Engineer: The target is a DUF1858 domain-containing protein from Alphaproteobacteria, with this sequence: MRAPRLNDPDLPLADIMTHWPKTIPVFIRRRMLCVGCLVSPIHTVADACAEYQLDEDMFLEELRQAAGLS

The starting binder is a nanobody: DVQLVESGGGLVNPGGSLRLSCAASGRNLEDHLFGWFRQAPGKEREFVVAIVLAVVLKDAVSLEGRFTISRDNAKNTVYLQINSLRPEDTAVYYCASVDPEDIDSLKDSGEYDYWGQGTLVTVSS

Co-folded model of the target and the binder:
């Protein structure tokens, strides 16, 4: 298995936050993790973007910048 | 000021179960990341699992599914359910927390700002 990549379309959001904890505040600021918010181990970036009506490429860049991946 | 108080430790037979509690108090705790660590005699403090809001952050390879974390947001309390206890689970279990803006690694105990006193779990042989 290759090392995990943040832009892997199959990577669950929980795994992104586990591998790159600096992404956690991005999810919090967008209210993705709160009580009553839907968070699932199987949710991906695409799922979150569809639910929150976000541009996927822009959201991925926000996560990459938080993680220090440029 | 953040205060964490663990409870629920004790002496238990092998194969038994315990539920540990971490009662948190202070300001602006809802968004804190909470982690459980444990320290067996003569060993380094070891990461167990973390949670932030409703999301569990776990090391996929650890603990064989015997440890389950949950959170009661109304009580600001995090729980650690420990099942199928073994003598090697004997340790002091610590609750820790940190503002998620301030953390680079979940497993590094040095990155957590607030710690409870610990609660001792002893599994008899």
């Amino acid at each position: 298995m290759r090392a995990p990549r943040l832009n892997d379309p199959d990577l669950p959001l929980a795994d992104i936050m586990t591998h790159w904890p600096k992404t956690i505040p991005v999810f919090i600021r967008r209210r993705m993790l709160c009580v009553g918010c839907l968070v699932s181990p199987i949710h991906t970036v695409a799922d979150a973007c569809a639910e929150y009506q976000l541009d996927e490429d822009m959201f991925l860049e926000e996560l990459r910048q938080a993680a220090g991946l440029s | 000021d953040v205060q964490l108080v663990e409870s629920g430790g004790g002496l238990v037979n092998p194969g038994g179960s315990l539920r540990l509690s971490c009662a948190a108090s202070g300001r602006n705790l809802e968004d804190h990341l909470f982690g459980w660590f444990r320290q067996a005699p003569g060993k380094e403090r070891e990461f167990v699992v973390a949670i932030v809001l409703a999301v569990v952050l776990k090391d996929a390879v650890s603990l064989e599914g015997r440890f389950t974390i949950s959170r009661d947001n109304a009580k600001n309390t995090v729980y650690l359910q420990i099942n199928s206890l073994r003598p090697e689970d004997t340790a002091v279990y610590y609750c820790a927390s940190v503002d998620p803006e301030d953390i680079d690694s979940l497993k590094d105990s040095g990155e957590y700002d607030y710690w409870g006193q610990g609660t001792l779990v002893t599994v008899s042989s």

Where do they meet?

Analyst: Mainly on a helical surface of the target. The binder's CDR2 covers target Ala14, Met17, Ile24, Ile28 and the loop residue Leu33, while CDR1 also reaches Ile28. CDR3 lies along target residues from Thr18 to Arg29, including Pro21 and Lys22. Numbering is sequential along each chain, with no antibody scheme. All structures and binding effects here are computed rather than measured.

Engineer: Call the best design so far the template. What does changing binder Glu101 to Ser do?

Analyst: Predicted affinity is about the same, so the template stays. In CDR3, Glu101 rests against target Pro25 and forms a salt bridge with target Arg29, whereas serine only grazes Pro25. The bridge apparently adds little, perhaps because water competes for both charges.

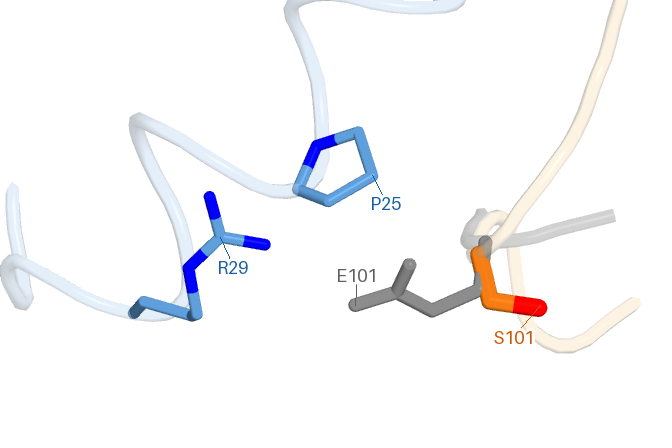
Binder Glu101 to Ser beside target Pro25 and Arg29, with the old side chain gray, the new one orange and target residues blue. Dashes in these pictures mark polar contacts in a single prediction; the text counts only contacts that most of the models share.

Engineer: And binder Leu33 to Ile, in CDR1?

Analyst: This variant is predicted to bind more tightly and becomes the template. Leucine only brushes target Ile24, while isoleucine settles against it. The two are equal in size, so branching nearer the backbone probably suits this hydrophobic spot better.

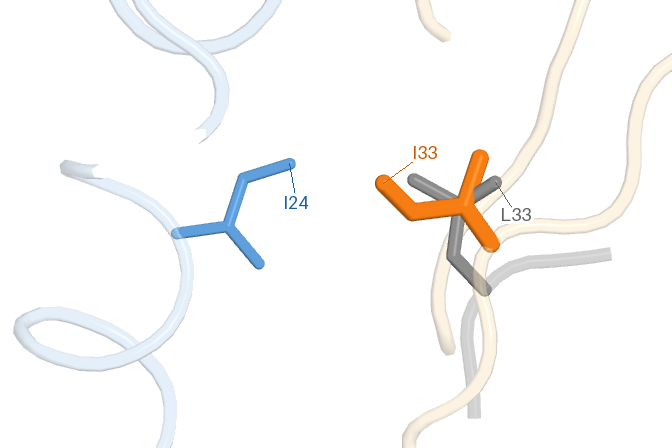
Binder Leu33 to Ile beside target Ile24.

Engineer: What about Leu53 to Lys with Leu57 to Thr, in CDR2?

Analyst: Predicted affinity decreases sharply, and neither is kept. Lysine still lies against target Leu33, but brings a charge to a nonpolar surface. The shorter threonine gives up target Met17 and just reaches Thr18. Either change could be responsible.

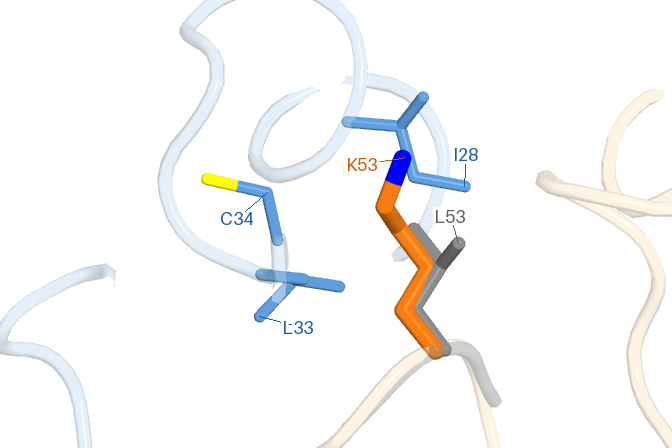
Binder Leu53 to Lys near target Ile28, Leu33 and Cys34.

Engineer: Suppose the binder takes Leu57 to Glu, Asp59 to Asn and Ser105 to Tyr.

Analyst: The calculation strongly disfavors that set, so the template stands. Beforehand, Leu57 covers target Met17, while Asp59 and Ser105 skim target Thr18 and Pro21 respectively. The variant cannot be placed reliably, leaving its contacts unknown. A carboxylate facing methionine is a plausible cost, though it isn't isolated.

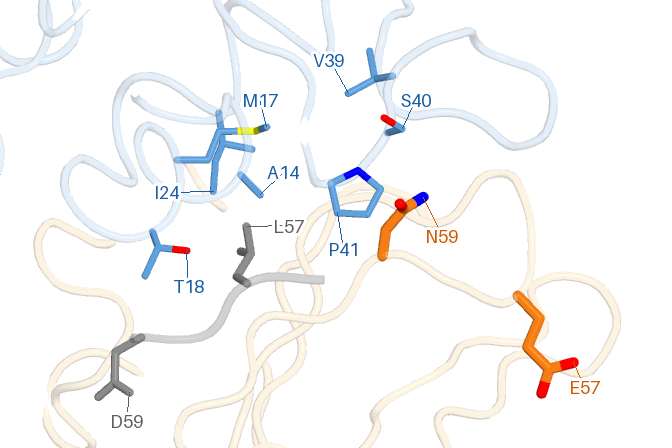
Binder Leu57 to Glu and Asp59 to Asn, laid onto the template's pose near target Ala14, Met17 and Thr18.

Engineer: How about binder Leu57 to Arg, Asp59 to Asn and Glu101 to Arg?

Analyst: It is predicted to bind far more weakly and is dropped. No dependable pose shows what replaces the contacts of Leu57 with target Met17 and Glu101 with target Pro25. Both charges at 57 now accompany large losses, suggesting a need for a nonpolar side chain, although both variants also carry Asn59.

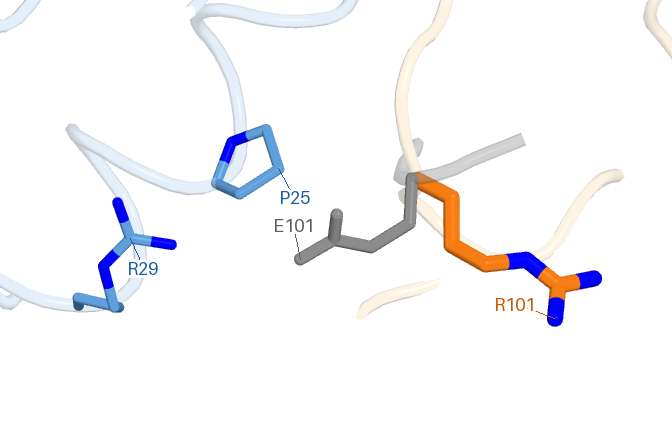
Binder Glu101 to Arg, laid onto the template's pose beside target Pro25 and Arg29.

Engineer: What happens with Leu106 to Gly alone, in CDR3?

Analyst: That is predicted to destabilize the complex greatly, so leucine stays. It sits against target Thr18 and Pro21, whereas glycine holds no lasting contact. The binder shifts, bringing its Val55 onto target Met17 and its Ile103 onto target Pro21 and Lys22. Meanwhile binder Ile33 leaves target Ile24, and target Leu33 loses both its packing with binder Val55 and its backbone hydrogen bond with binder Ala54. Leu106 seems to anchor the whole arrangement.

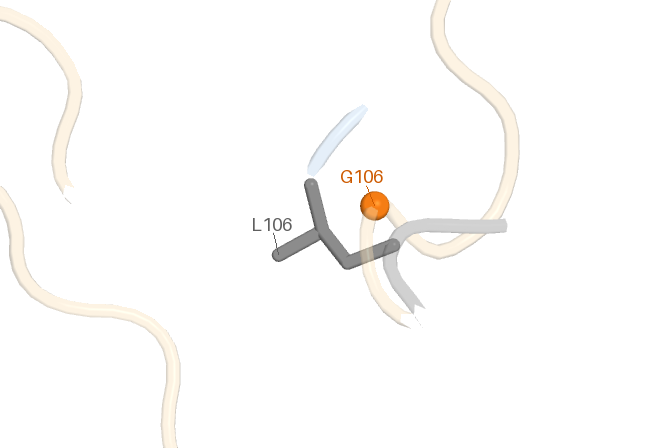
Binder Leu106 to Gly, with the old binder laid onto the variant's pose.

Engineer: And binder Leu53 to Phe, Asp99 to Ser and Glu101 to Ser together?

Analyst: Predicted affinity increases, and all three enter the template. Phenylalanine spans target Ile28 and Leu33, where leucine engaged only Leu33. Position 99 has no persistent contact either way, and Ser101 trades packing against target Pro25 for light touches there and at Lys22. Binder Val55 gains target Pro41, binder Asp31 loosens from target Ile28, and binder Ala54 loses its hydrogen bond and its contact with target Val35. The ring's wider hydrophobic coverage may explain the gain, but removing two negative charges could also matter.

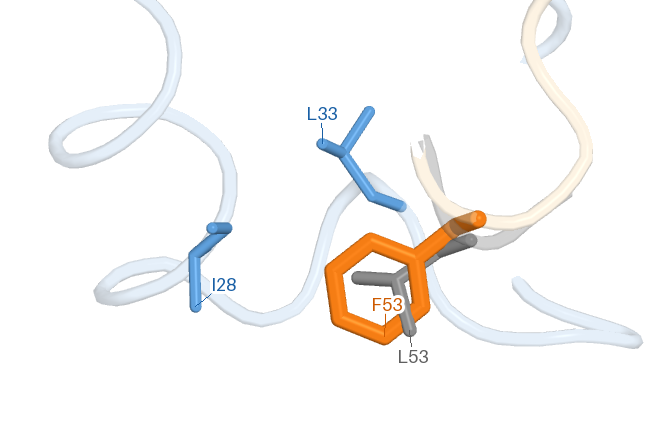
Binder Leu53 to Phe beside target Ile28 and Leu33.

Engineer: What of binder Asp31 to Ala, Ser101 to Gly and Asp102 to Glu?

Analyst: The variant underperforms in silico and is set aside. Positions 31 and 102 remain at the fringes of target Ile28 and Lys22 respectively, and Gly101 gains a backbone hydrogen bond to Lys22. These contacts don't explain the decline.

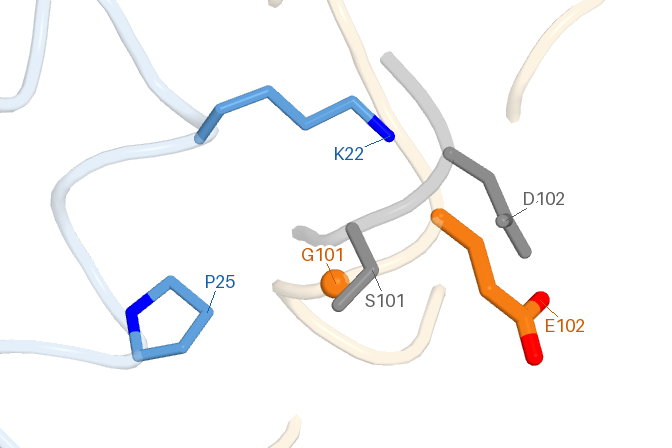
Binder Ser101 to Gly and Asp102 to Glu near target Lys22 and Pro25.

Engineer: Take binder Ser101 to Thr with Leu106 to Arg.

Analyst: Much weaker binding is predicted, so neither carries forward. In the template, Ser101 is peripheral, while Leu106 presses against target Thr18 and Pro21. The variant has no trustworthy pose, but a long, charged arginine seems a poor replacement for that nonpolar contact.

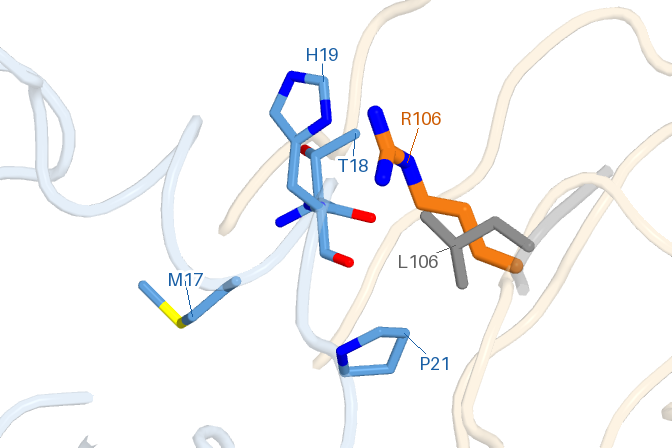
Binder Leu106 to Arg, laid onto the template's pose near target Met17, Thr18, His19 and Pro21.

Engineer: And binder Val55 to Tyr with Leu106 to Asn?

Analyst: This pair is heavily disfavored by the calculation and discarded. The template's Val55 nestles against target Ala14 and Pro41, and its Leu106 against Thr18 and Pro21. The variant's placement is uncertain. Tyrosine may be too bulky for the first spot, asparagine too polar for the second, or both.

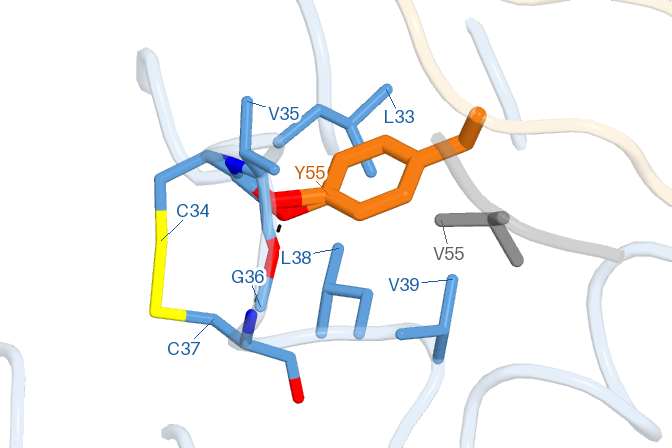
Binder Val55 to Tyr with target residues Leu33 through Val39.

Engineer: How do binder Phe53 to Tyr and Tyr112 to Trp fare?

Analyst: They are predicted to stabilize the complex, and both join the template. Tyrosine keeps the ring against target Ile28 and Leu33 while adding a hydroxyl, and binder Asp31 regains Ile28. Position 112, in CDR3, has no consistent contact before or after. An effect through 53 is plausible, but tryptophan could act indirectly on the loop.

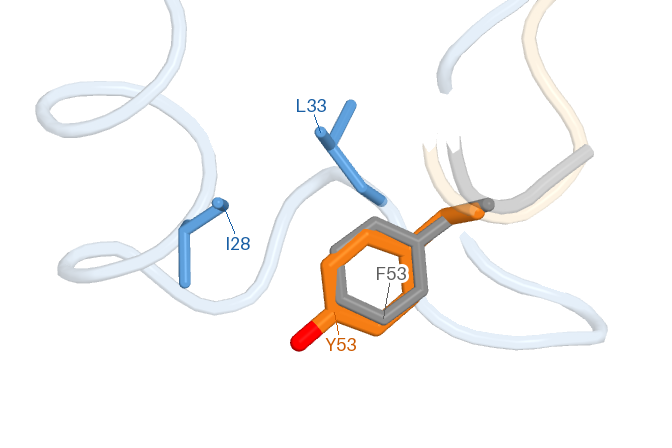
Binder Phe53 to Tyr beside target Ile28 and Leu33.

Engineer: What about binder Ala54 to Ser, Asp104 to Ala and Leu106 to Ile?

Analyst: Predicted affinity hardly moves, and the template is unchanged. Neither residue at 54 engages the target steadily. Ala104 forfeits the salt bridge with target Lys22, only brushing it, His19 and Pro21. Ile106 preserves the contacts with target Thr18 and Pro21. Unless the effects cancel, this bridge is dispensable too, and isoleucine can stand in at 106.

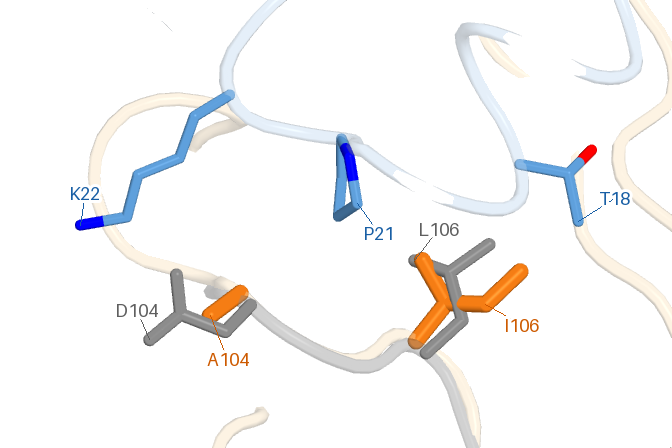
Binder Asp104 to Ala and Leu106 to Ile near target Thr18, Pro21 and Lys22.

Engineer: And binder Ile33 to Leu with Tyr53 to Phe?

Analyst: Predicted affinity decreases, so Ile33 and Tyr53 remain. Leucine still meets target Ile24, and phenylalanine still covers target Ile28 and Leu33, so the contacts offer no clear cause. Since binder Trp112 is retained, at least one of the two reverted residues appears to matter in its own right.

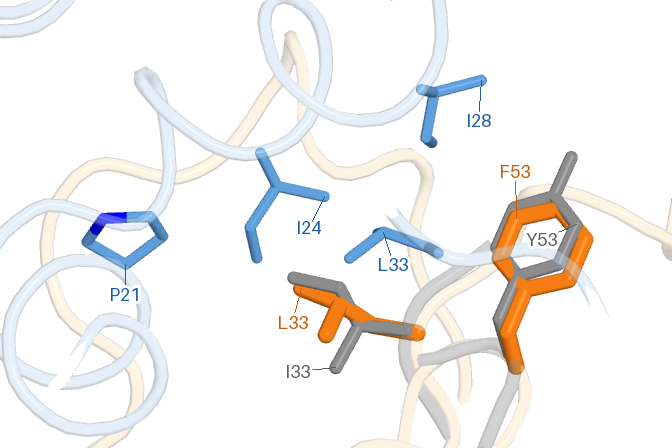
Binder Tyr53 to Phe and Ile33 to Leu near target Pro21, Ile24, Ile28 and Leu33.

Engineer: What follows from binder Val52 to Tyr and Pro100 to Lys?

Analyst: The variant badly underperforms in silico and isn't adopted. Val52 in CDR2 and Pro100 in CDR3 both lean on target Ile24, with the proline also against target Pro25. No reliable pose emerges afterward. Larger side chains may crowd this patch, and losing proline may loosen CDR3.

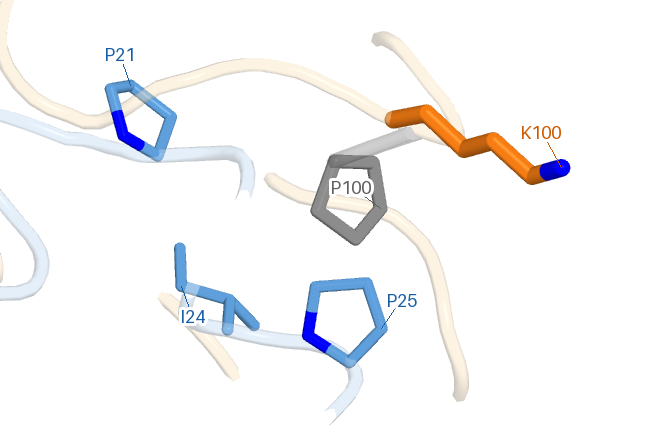
Binder Pro100 to Lys, laid onto the template's pose near target Pro21, Ile24 and Pro25.

Engineer: Consider binder Leu57 to Ile, Ile103 to Leu and Leu106 to Phe.

Analyst: That combination is predicted to bind much more weakly, and the template holds. Ile57 keeps target Thr18 but loses Met17. Leu103 still meets target Pro21, and Phe106 both Thr18 and Pro21. Binder Ser101 gains a backbone hydrogen bond to target Lys22, while binder Ile33 loses target Ile24. All three replacements are hydrophobic, so shape probably matters too, though no single change can be blamed.

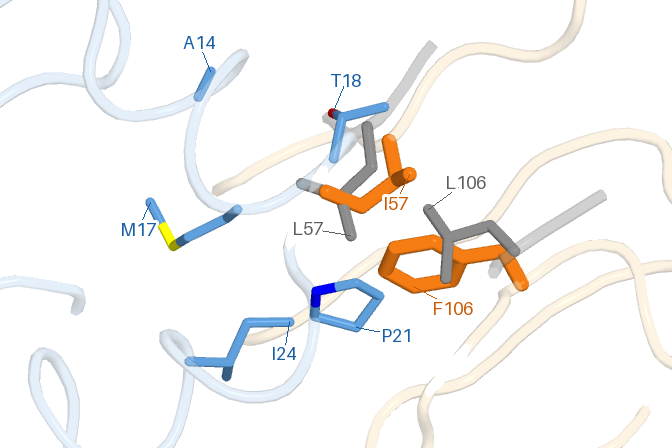
Binder Leu106 to Phe and Leu57 to Ile near target Met17, Thr18, Pro21 and Ile24.

Engineer: And binder Ser101 to Leu with Leu106 to Gln?

Analyst: Predicted affinity decreases steeply, and both are left behind. The binder adopts a different pose, with Gln106 off target Thr18 and Pro21, and position 101 grazing target Arg31 instead of Lys22 and Pro25. This fits the loss of a nonpolar anchor at 106, although Leu101 may contribute.

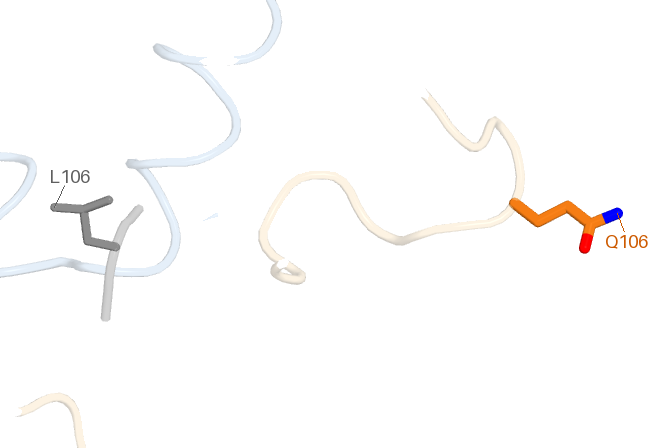
Binder Leu106 to Gln, with the old binder laid onto the variant's pose.

Engineer: What does binder Ile103 to Thr do?

Analyst: The calculation rates it about level, so isoleucine stays. Both side chains rest against target Pro21 from CDR3. Threonine is also branched at the beta carbon, which may preserve enough of the contact despite its hydroxyl.

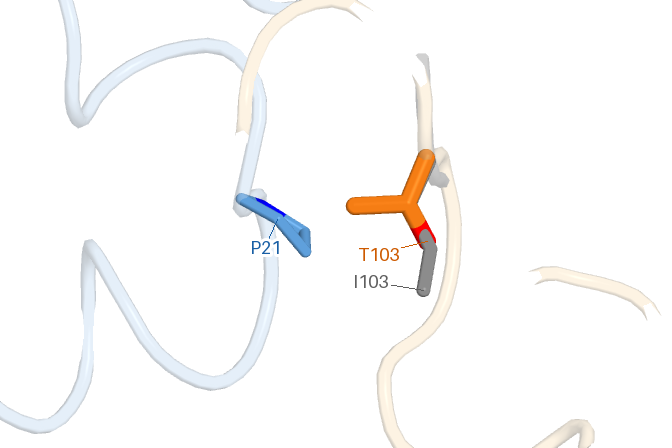
Binder Ile103 to Thr beside target Pro21.

Engineer: Which design is best overall?

Analyst: The template carrying Leu33 to Ile, Leu53 to Tyr, Asp99 to Ser, Glu101 to Ser and Tyr112 to Trp: DVQLVESGGGLVNPGGSLRLSCAASGRNLEDHIFGWFRQAPGKEREFVVAIVYAVVLKDAVSLEGRFTISRDNAKNTVYLQINSLRPEDTAVYYCASVSPSDIDSLKDSGEWDYWGQGTLVTVSS

It is predicted to bind far more tightly than the start, and its interface is modelled with confidence.

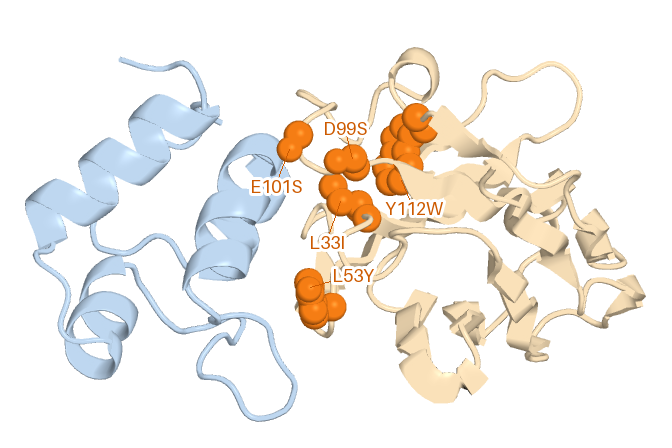
The final complex, with the target pale blue, the binder pale orange and side chains that differ from the start as orange spheres.

Engineer: So what does this target want from a binder?

Analyst: The predictions favor closely fitted hydrophobic contacts. The clearest case is binder position 106, against target Thr18 and Pro21. Leucine suits it and isoleucine appears tolerated, while glycine is strongly disfavored, as are the combinations containing arginine, asparagine, glutamine or phenylalanine there.

Around target Ile24, they favor isoleucine at binder 33, alongside the compact Val52 and Pro100. Over target Ile28 and Leu33, they favor an aromatic ring at binder 53, tyrosine in the best design, with Asp31 also meeting Ile28. Binder Val55 and Leu57 cover target Ala14, Met17 and Thr18, and every variant replacing Leu57 is strongly disfavored. For 52, 53, 55, 57 and 100, the evidence comes only from combined changes.

The salt bridges from binder 101 and 104 seem to count for little, and 103 accepts threonine. The calculations argue for keeping the aliphatic contacts at 52, 55, 57, 100 and 106 snug, and for avoiding charge, extra bulk or much smaller side chains there.